A tyrosine on one helix of GntX, a DNA utilization protein from Candidatus Ornithobacterium hominis, offered a binder both a broad ring and a hydroxyl. It belonged to a site of helices and loops where leucines mingled with histidines and glutamines. The binder was a nanobody of 123 residues. Every structure and effect on binding described here was computed, and none was tested by experiment.

Target sequence: MQRLLDIIIPSRCLHCSRILPTHQHLCISCLHQLPYTHWEFHRPNQIHENFSSLKNFLGGNALLFYTHGNATYKLLHANKYYNQPQVGKFLAQLSFYKLHEIDFEAVIPIPSHSNTLKSRGYNQTHLIAESIANEFNVPVYKSCLKRIKQSSSQTKKNRKQRLSVSAENFICQQKISEKKVLFIDDVITTGGTLKACIQSFLEKNDTSFYIFCLAQAN

Starting nanobody: QVQLVESGGGLAQAGGSLRLSCAASGRFYPGMESAWFRQPPGKEREFVAAGFLFLGFTYYADSVKGRFTISRDNAKNTVYLQMNSLKPEDTAVYYCAATLFNPGPFPGGVRYWGQGTQVTVSS

This is the structural model for those sequences.
Amino acid sequence: MQRLLDIIIPSRCLHCSRILPTHQHLCISCLHQLPYTHWEFHRPNQIHENFSSLKNFLGGNALLFYTHGNATYKLLHANKYYNQPQVGKFLAQLSFYKLHEIDFEAVIPIPSHSNTLKSRGYNQTHLIAESIANEFNVPVYKSCLKRIKQSSSQTKKNRKQRLSVSAENFICQQKISEKKVLFIDDVITTGGTLKACIQSFLEKNDTSFYIFCLAQAN
Amino acid sequence: QVQLVESGGGLAQAGGSLRLSCAASGRFYPGMESAWFRQPPGKEREFVAAGFLFLGFTYYADSVKGRFTISRDNAKNTVYLQMNSLKPEDTAVYYCAATLFNPGPFPGGVRYWGQGTQVTVSS
């Protein structure tokens, strides 16, 4: 009983630092003030600009805008670096009202190019995808897509070449039966990596798709 | 699309209690903020209570704090307003409302309105 009182573990708003009830990530004021995109899947937005050229693209959406140092940055930084996997689930739950605009039959998380051992205990996009799939009663294909990292003992000598060249390869390991899927990522910029990943999927699958990310970087 | 239908209004005596219900049609959207507003006779519609009830967030107008409680039934897609210690000043048409992550306590941010239910509190 008294051991919780012996450990002072204040739950604090990840944006303004005020003390919160246990199991909350933001105070109500900061939750209201998040930089929501207010995008709709079927109206033009930055994801449509970057993906409308792909056949079978049905639409895209994001919950929040992301800029360095803003509230979105703090939430996603806490999830990634402070081992708080529930933040991604929380943001996914906030997104459910957008996802109910569309009809999809499976969820596919985008593979991470993460080398950090700190994220090895959980994969952020997998947890987001699982939360969505549970709400919508659809399967998650966690192993459908894989990132292939180039081995590069030779590239140690060319550090500048390594920084200026990214030879990211993706393979699709699975042909699926679903006709509409939802691709999930946490943060998107121009979407080049995501597009390459989806193109590898489309080489093996004739599937229509939506894109959802927790945040759009500007 | 969300349709909201209020029920449970009626006549109460000062110091009494009433419980309002708001049934949401179709599918409930867990990320919606649910709210209650009221319009007293001859006055503008005013905020009463709101929250992200799926996530456990609630907040109240100062005039009702401690007397009114907003809640939901997890099984029934229904939002409630429990009104205790009623006062004649609580006489109003009560409206259920829902918003999609706009600043919550202002009528201009509301996306969906119910038709309203009359509450009358006699002295």

Numbering runs sequentially along each chain, without an antibody scheme. Edits always belonged to the binder, and each variant was made from the baseline, the best design up to that point. At the start, CDR1 and CDR3 flanked the target's Tyr97, while CDR2 covered its Ile28, Leu31, His32 and Leu94.

The first variant combined Glu33Leu, Tyr59Leu and Leu100Met, and the prediction was that binding went down. Glu33 had hydrogen-bonded to the target's His32, which leucine cannot do. Tyr59 had rested on the target's Ile28 and His32, and Leu100 on its Tyr97. The variant had no reliable pose, so new contacts could not be read.

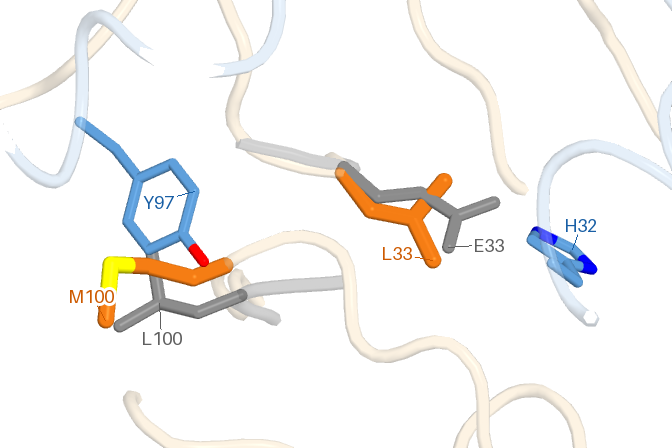
Leu100Met and Glu33Leu overlaid on the earlier pose near target His32 and Tyr97, with old side chains gray, new ones orange and target residues blue. The close-ups each come from a single predicted structure, whose polar contacts are dashed; the text counts only contacts that most of the models share.

Pro30Leu and Phe57His yielded a looser predicted binder. Pro30 had touched the target's Phe96, and Phe57 its Gln24, Ile28 and Leu31. Histidine's smaller, more polar ring may have suited that greasy patch poorly, though the model found no dependable placement.

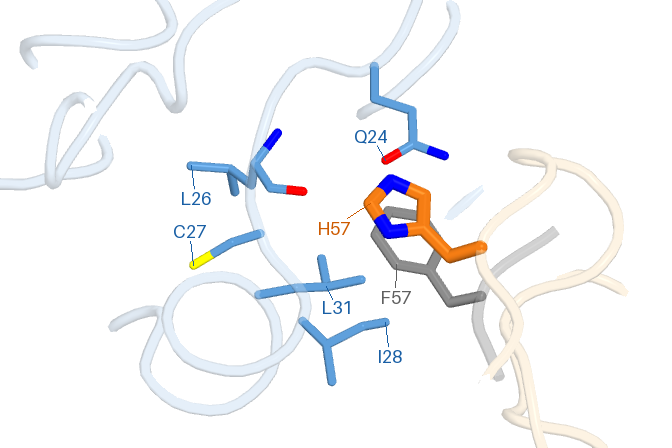
Phe57His beside target Gln24, Ile28 and Leu31.

Tyr29Pro with Leu100Asn was a computed step backward. Both original side chains had leaned on the target's Tyr97, and Tyr29 also reached its His100. With the pose uncertain, neither edit could be singled out.

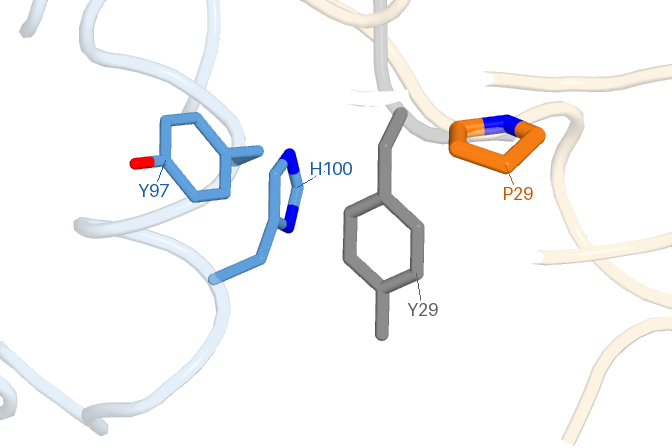
Tyr29Pro near target Tyr97 and His100.

As a result of Gly31His, Gly56His and Tyr59Val, predicted affinity decreased sharply. The glycines had only grazed the target, at Gln93 and Gln24 respectively. Histidines may have crowded those spots, and valine lacked the reach of Tyr59, but no trustworthy pose confirmed either idea.

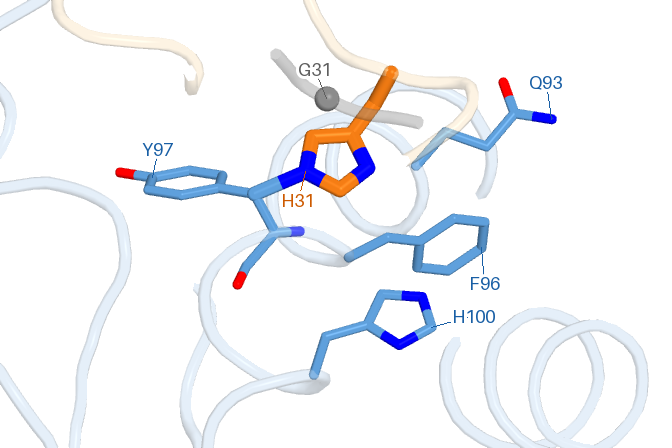
Gly31His near target Gln93, Phe96 and Tyr97.

With Phe52Trp, Tyr59Gln and Phe101Leu introduced, modeled affinity fell. Phe52 had sat against the target's Ile28, Leu31 and His32, and Phe101 against its Tyr36, Leu94 and Tyr97. Reshaping three aromatic contacts at once left the binder without a clear position.

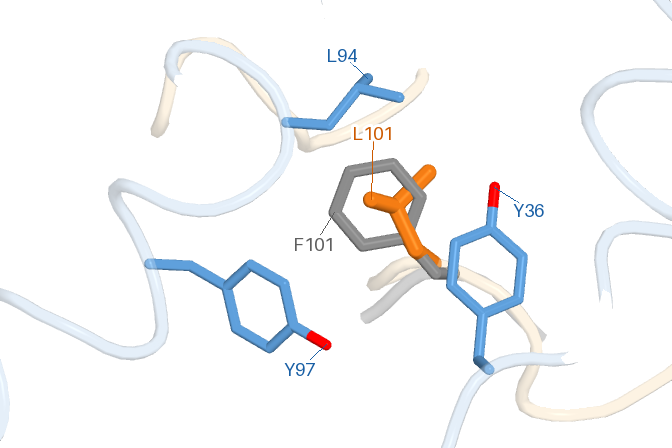
Phe101Leu among target Tyr36, Leu94 and Tyr97.

For Leu55Gly, Gly56Arg and Tyr59Asp, the call was that predicted binding dropped a long way. Glycine removed the side chain that had met the target's Gln93 and Leu94, and two charges entered a largely hydrophobic loop. Either could have hurt, and the pose was unresolved.

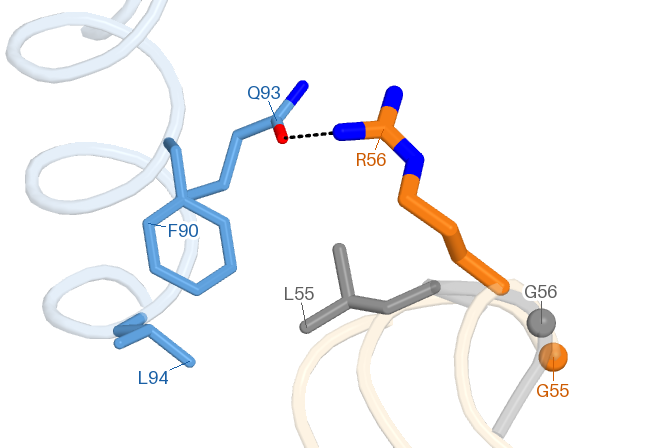
Gly56Arg and Leu55Gly near target Phe90, Gln93 and Leu94.

Pro30Lys, Glu33Ser and Phe52Thr gave a much looser binder in the prediction, again with no secure placement. Serine and threonine were probably too short to replace the hydrogen bond and ring that had engaged the target's His32.

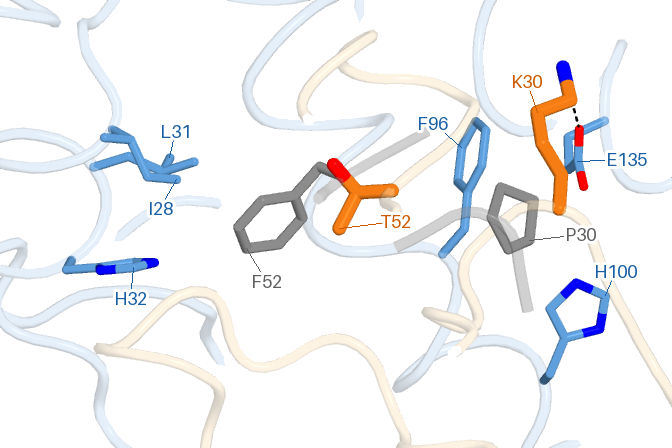
Pro30Lys and Phe52Thr with target Ile28, Leu31, His32 and Phe96.

Glu33Asp with Leu100Arg was a large predicted setback. Aspartate kept the charge but shortened the reach toward the target's His32, while arginine put a bulky cation where leucine had met its Tyr97. No credible pose showed which mattered.

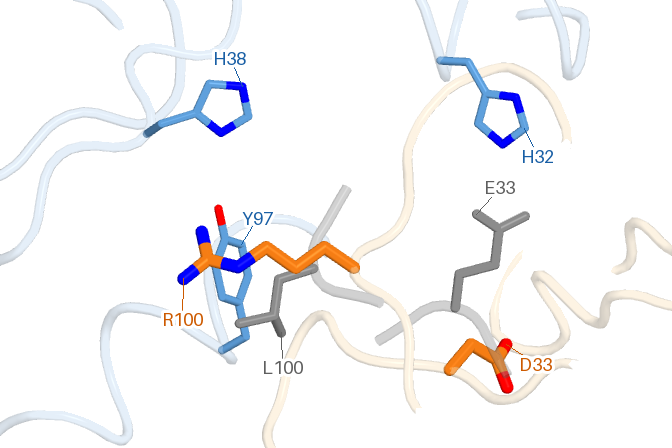
Leu100Arg and Glu33Asp overlaid on the earlier pose near target His32, His38 and Tyr97.

Following Pro30Ile, Phe57Tyr and Tyr59Lys, computed affinity decreased. Lysine replaced a ring beside the target's Ile28 and His32, a plausible cost, but the pose was too uncertain to assign blame. The starting design remained the baseline.

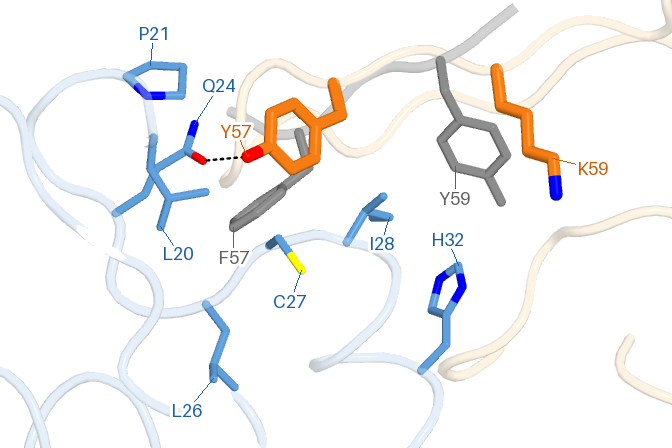
Phe57Tyr and Tyr59Lys near target Gln24, Leu26, Ile28 and His32.

With Tyr29Pro and Phe57Tyr introduced, predicted affinity rose greatly. Tyr57 kept the contacts of phenylalanine, reached the target's Phe90 and hydrogen-bonded to the backbone of its Leu26. A ring tipped with a hydroxyl seemed well suited to a greasy patch edged by available backbone. Pro29 made no lasting contact, but neighboring Pro30 gained a backbone hydrogen bond to the target's Tyr97 and touched its His100. Both edits had appeared in losing combinations, a reminder that a group's result says little about each member. The pair entered the baseline.

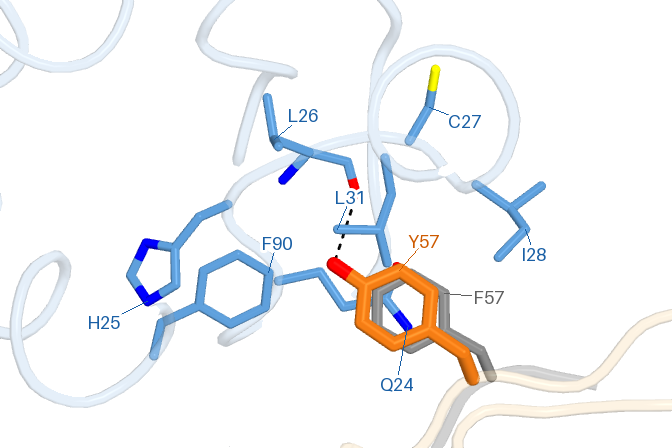
Phe57Tyr among target Gln24, Leu26, Ile28, Leu31 and Phe90.

For Pro30Ser, Pro103Arg and Gly104Pro, the computed call was that binding went up. Ser30 exchanged proline's contacts for hydrogen bonds to the target's His100 and Glu135, polar partners suited to a small hydroxyl. In CDR3, Pro104 newly met the target's His32, Arg103 only brushed the surface, and Asn102 gained a hydrogen bond to the target's Tyr97. These gains apparently outweighed losses that included the grip of Glu33 on His32. All three edits were carried forward.

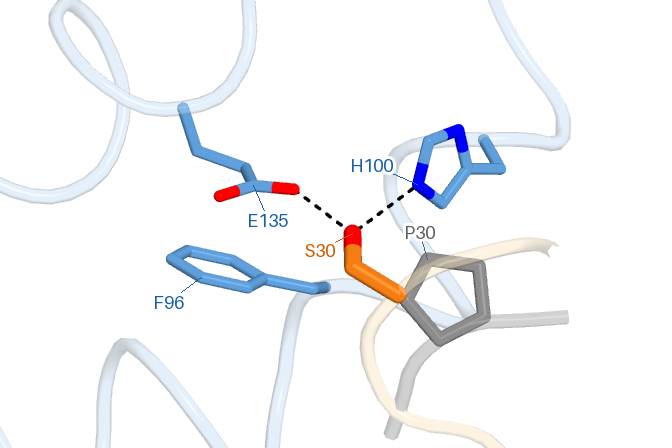
Pro30Ser near target Phe96, His100 and Glu135.

Phe54Leu, Asn102Asp and Val110Ile produced a weaker predicted binder. Leu54 kept phenylalanine's contacts with the target's Gln93 and Phe96, and position 110 stayed clear of the interface. Asp102 still bonded to the target's His38 but lost asparagine's contact with Tyr36 and bond to Tyr97. That may have been the cost in this setting, even though Glu33 recovered its hydrogen bond.

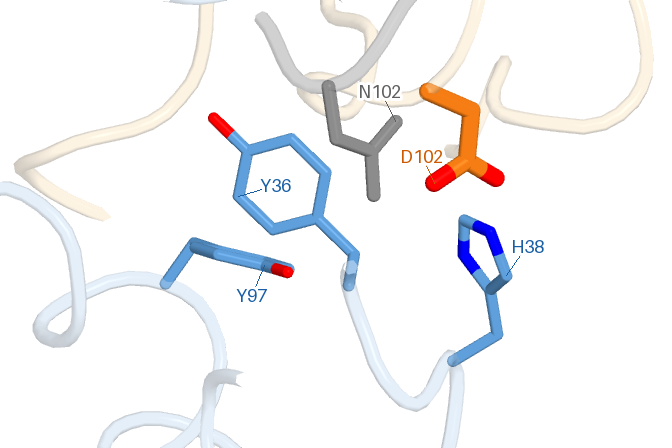
Asn102Asp beside target Tyr36, His38 and Tyr97.

Ser30Lys with Arg103Leu was a step back in modeled binding. Lys30 formed a salt bridge with the target's Glu135 but gave up serine's bond to His100, while Leu103 settled against the target's His38. An exposed salt bridge often earns little because water competes for both charges, which may explain why it did not compensate.

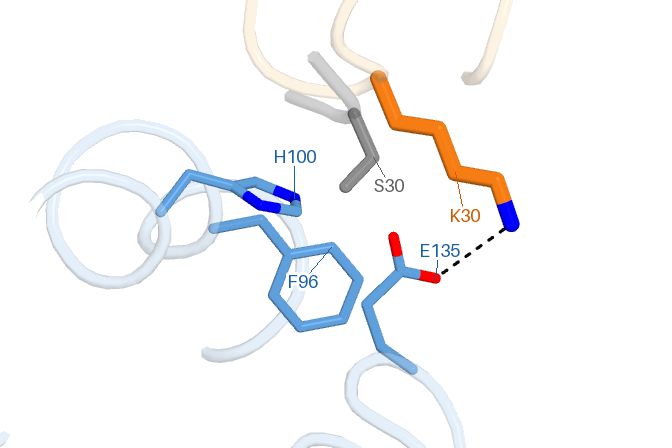
Ser30Lys near target Phe96, His100 and Glu135.

As a result of Leu100Asn, Phe101Pro and Asn102Asp, predicted affinity increased. Asn100 still lay against the target's Tyr97, and Pro101 retained Tyr36, Leu94 and Tyr97, giving up Leu31. This time Asp102 touched the target's Tyr36, His38 and Tyr97, bonding to His38 through its own backbone and also to Tyr97. Proline may have stiffened the loop in a shape that suited aspartate, though no variant isolated that effect. Elsewhere, Ser30 and Glu33 gained hydrogen bonds while Tyr59 lost one. This became the baseline.

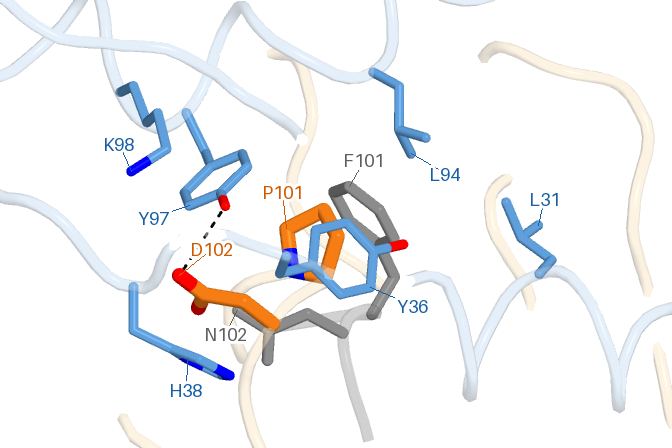
Asn102Asp and Phe101Pro among target Tyr36, His38, Leu94 and Tyr97.

With Met32Gln, Phe54Leu and Asp102Gly introduced, computed affinity fell. Gln32 gained contact with the target's Tyr97, and Leu54 added its Phe96. Gly102, however, lost both of aspartate's hydrogen bonds and only skimmed the target. That loss, perhaps with a floppier loop, was the likeliest cause.

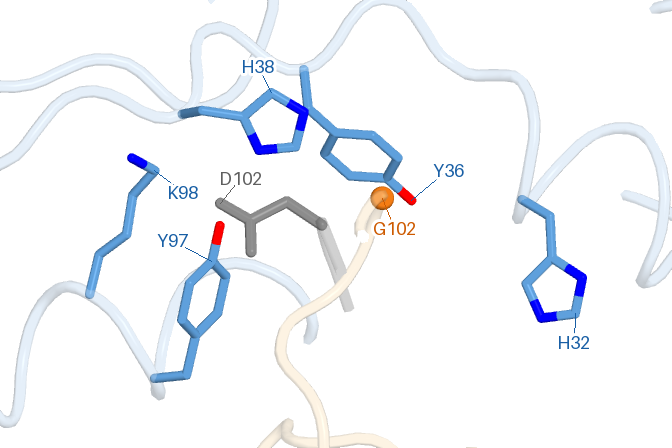
Asp102Gly near target Tyr36, His38 and Tyr97.

For Tyr57Asn, Tyr59Gln and Asp102Glu, predicted binding was down. Asn57 preserved the bond to the target's Leu26 backbone and added one to Gln24, but no longer covered Ile28 or Phe90. Gln59 lost the target's His32, and the longer Glu102 lost the backbone bond to its His38. Hydrogen bonding alone apparently could not replace the rings.

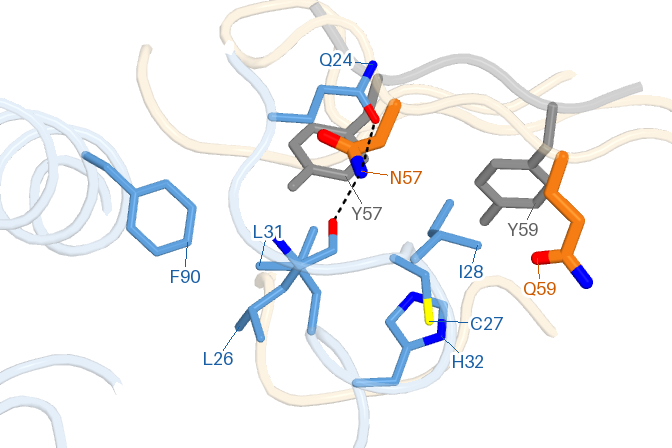
Tyr57Asn and Tyr59Gln near target Gln24, Leu26, Ile28, His32 and Phe90.

Phe52Ser, Tyr57Ser and Arg111Asp yielded a far looser predicted binder with no convincing pose. Arg111 had made no stable contact, so the loss probably came from stripping away two rings that covered the target's Ile28 and Leu31.

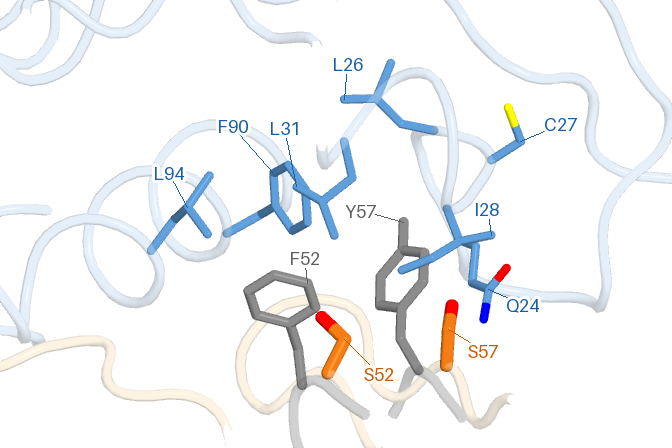
Tyr57Ser and Phe52Ser overlaid on the earlier pose near target Leu26, Ile28, Leu31 and Leu94.

The best design overall carried Tyr29Pro, Pro30Ser, Phe57Tyr, Leu100Asn, Phe101Pro, Asn102Asp, Pro103Arg and Gly104Pro. It was predicted to bind far better than the start, with a confidently modeled interface.

Final nanobody: QVQLVESGGGLAQAGGSLRLSCAASGRFPSGMESAWFRQPPGKEREFVAAGFLFLGYTYYADSVKGRFTISRDNAKNTVYLQMNSLKPEDTAVYYCAATNPDRPPFPGGVRYWGQGTQVTVSS

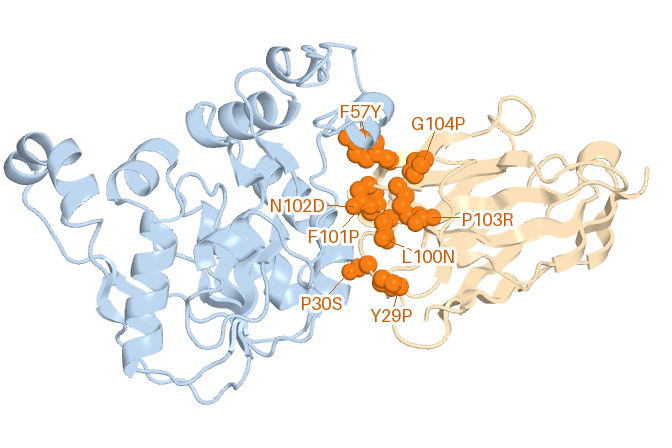
The final complex, with the target pale blue, the binder pale orange and side chains that differ from the start as orange spheres.

Taken together, the predictions favored aromatic rings at binder positions 52, 57 and 59, covering the target's Ile28, Leu31 and His32, with tyrosine at 57 also bonding to its Leu26 backbone. Leu55 and Gly56 completed that surface, and Glu33 supplied a hydrogen bond to the target's His32. Around the target's Tyr36, His38 and Tyr97, they favored Asn100, Pro101 and Asp102 as a unit. At its His100 and Glu135, they favored a small hydroxyl at binder position 30, with framework Lys76 providing a salt bridge to Glu135.

The predictions disfavored combinations that shrank the CDR2 rings, put bulky residues at binder glycines 31 and 56, replaced Glu33, or removed or lengthened the side chain of Asp102. Because every variant held several edits, these preferences applied most firmly to the combinations in which they appeared.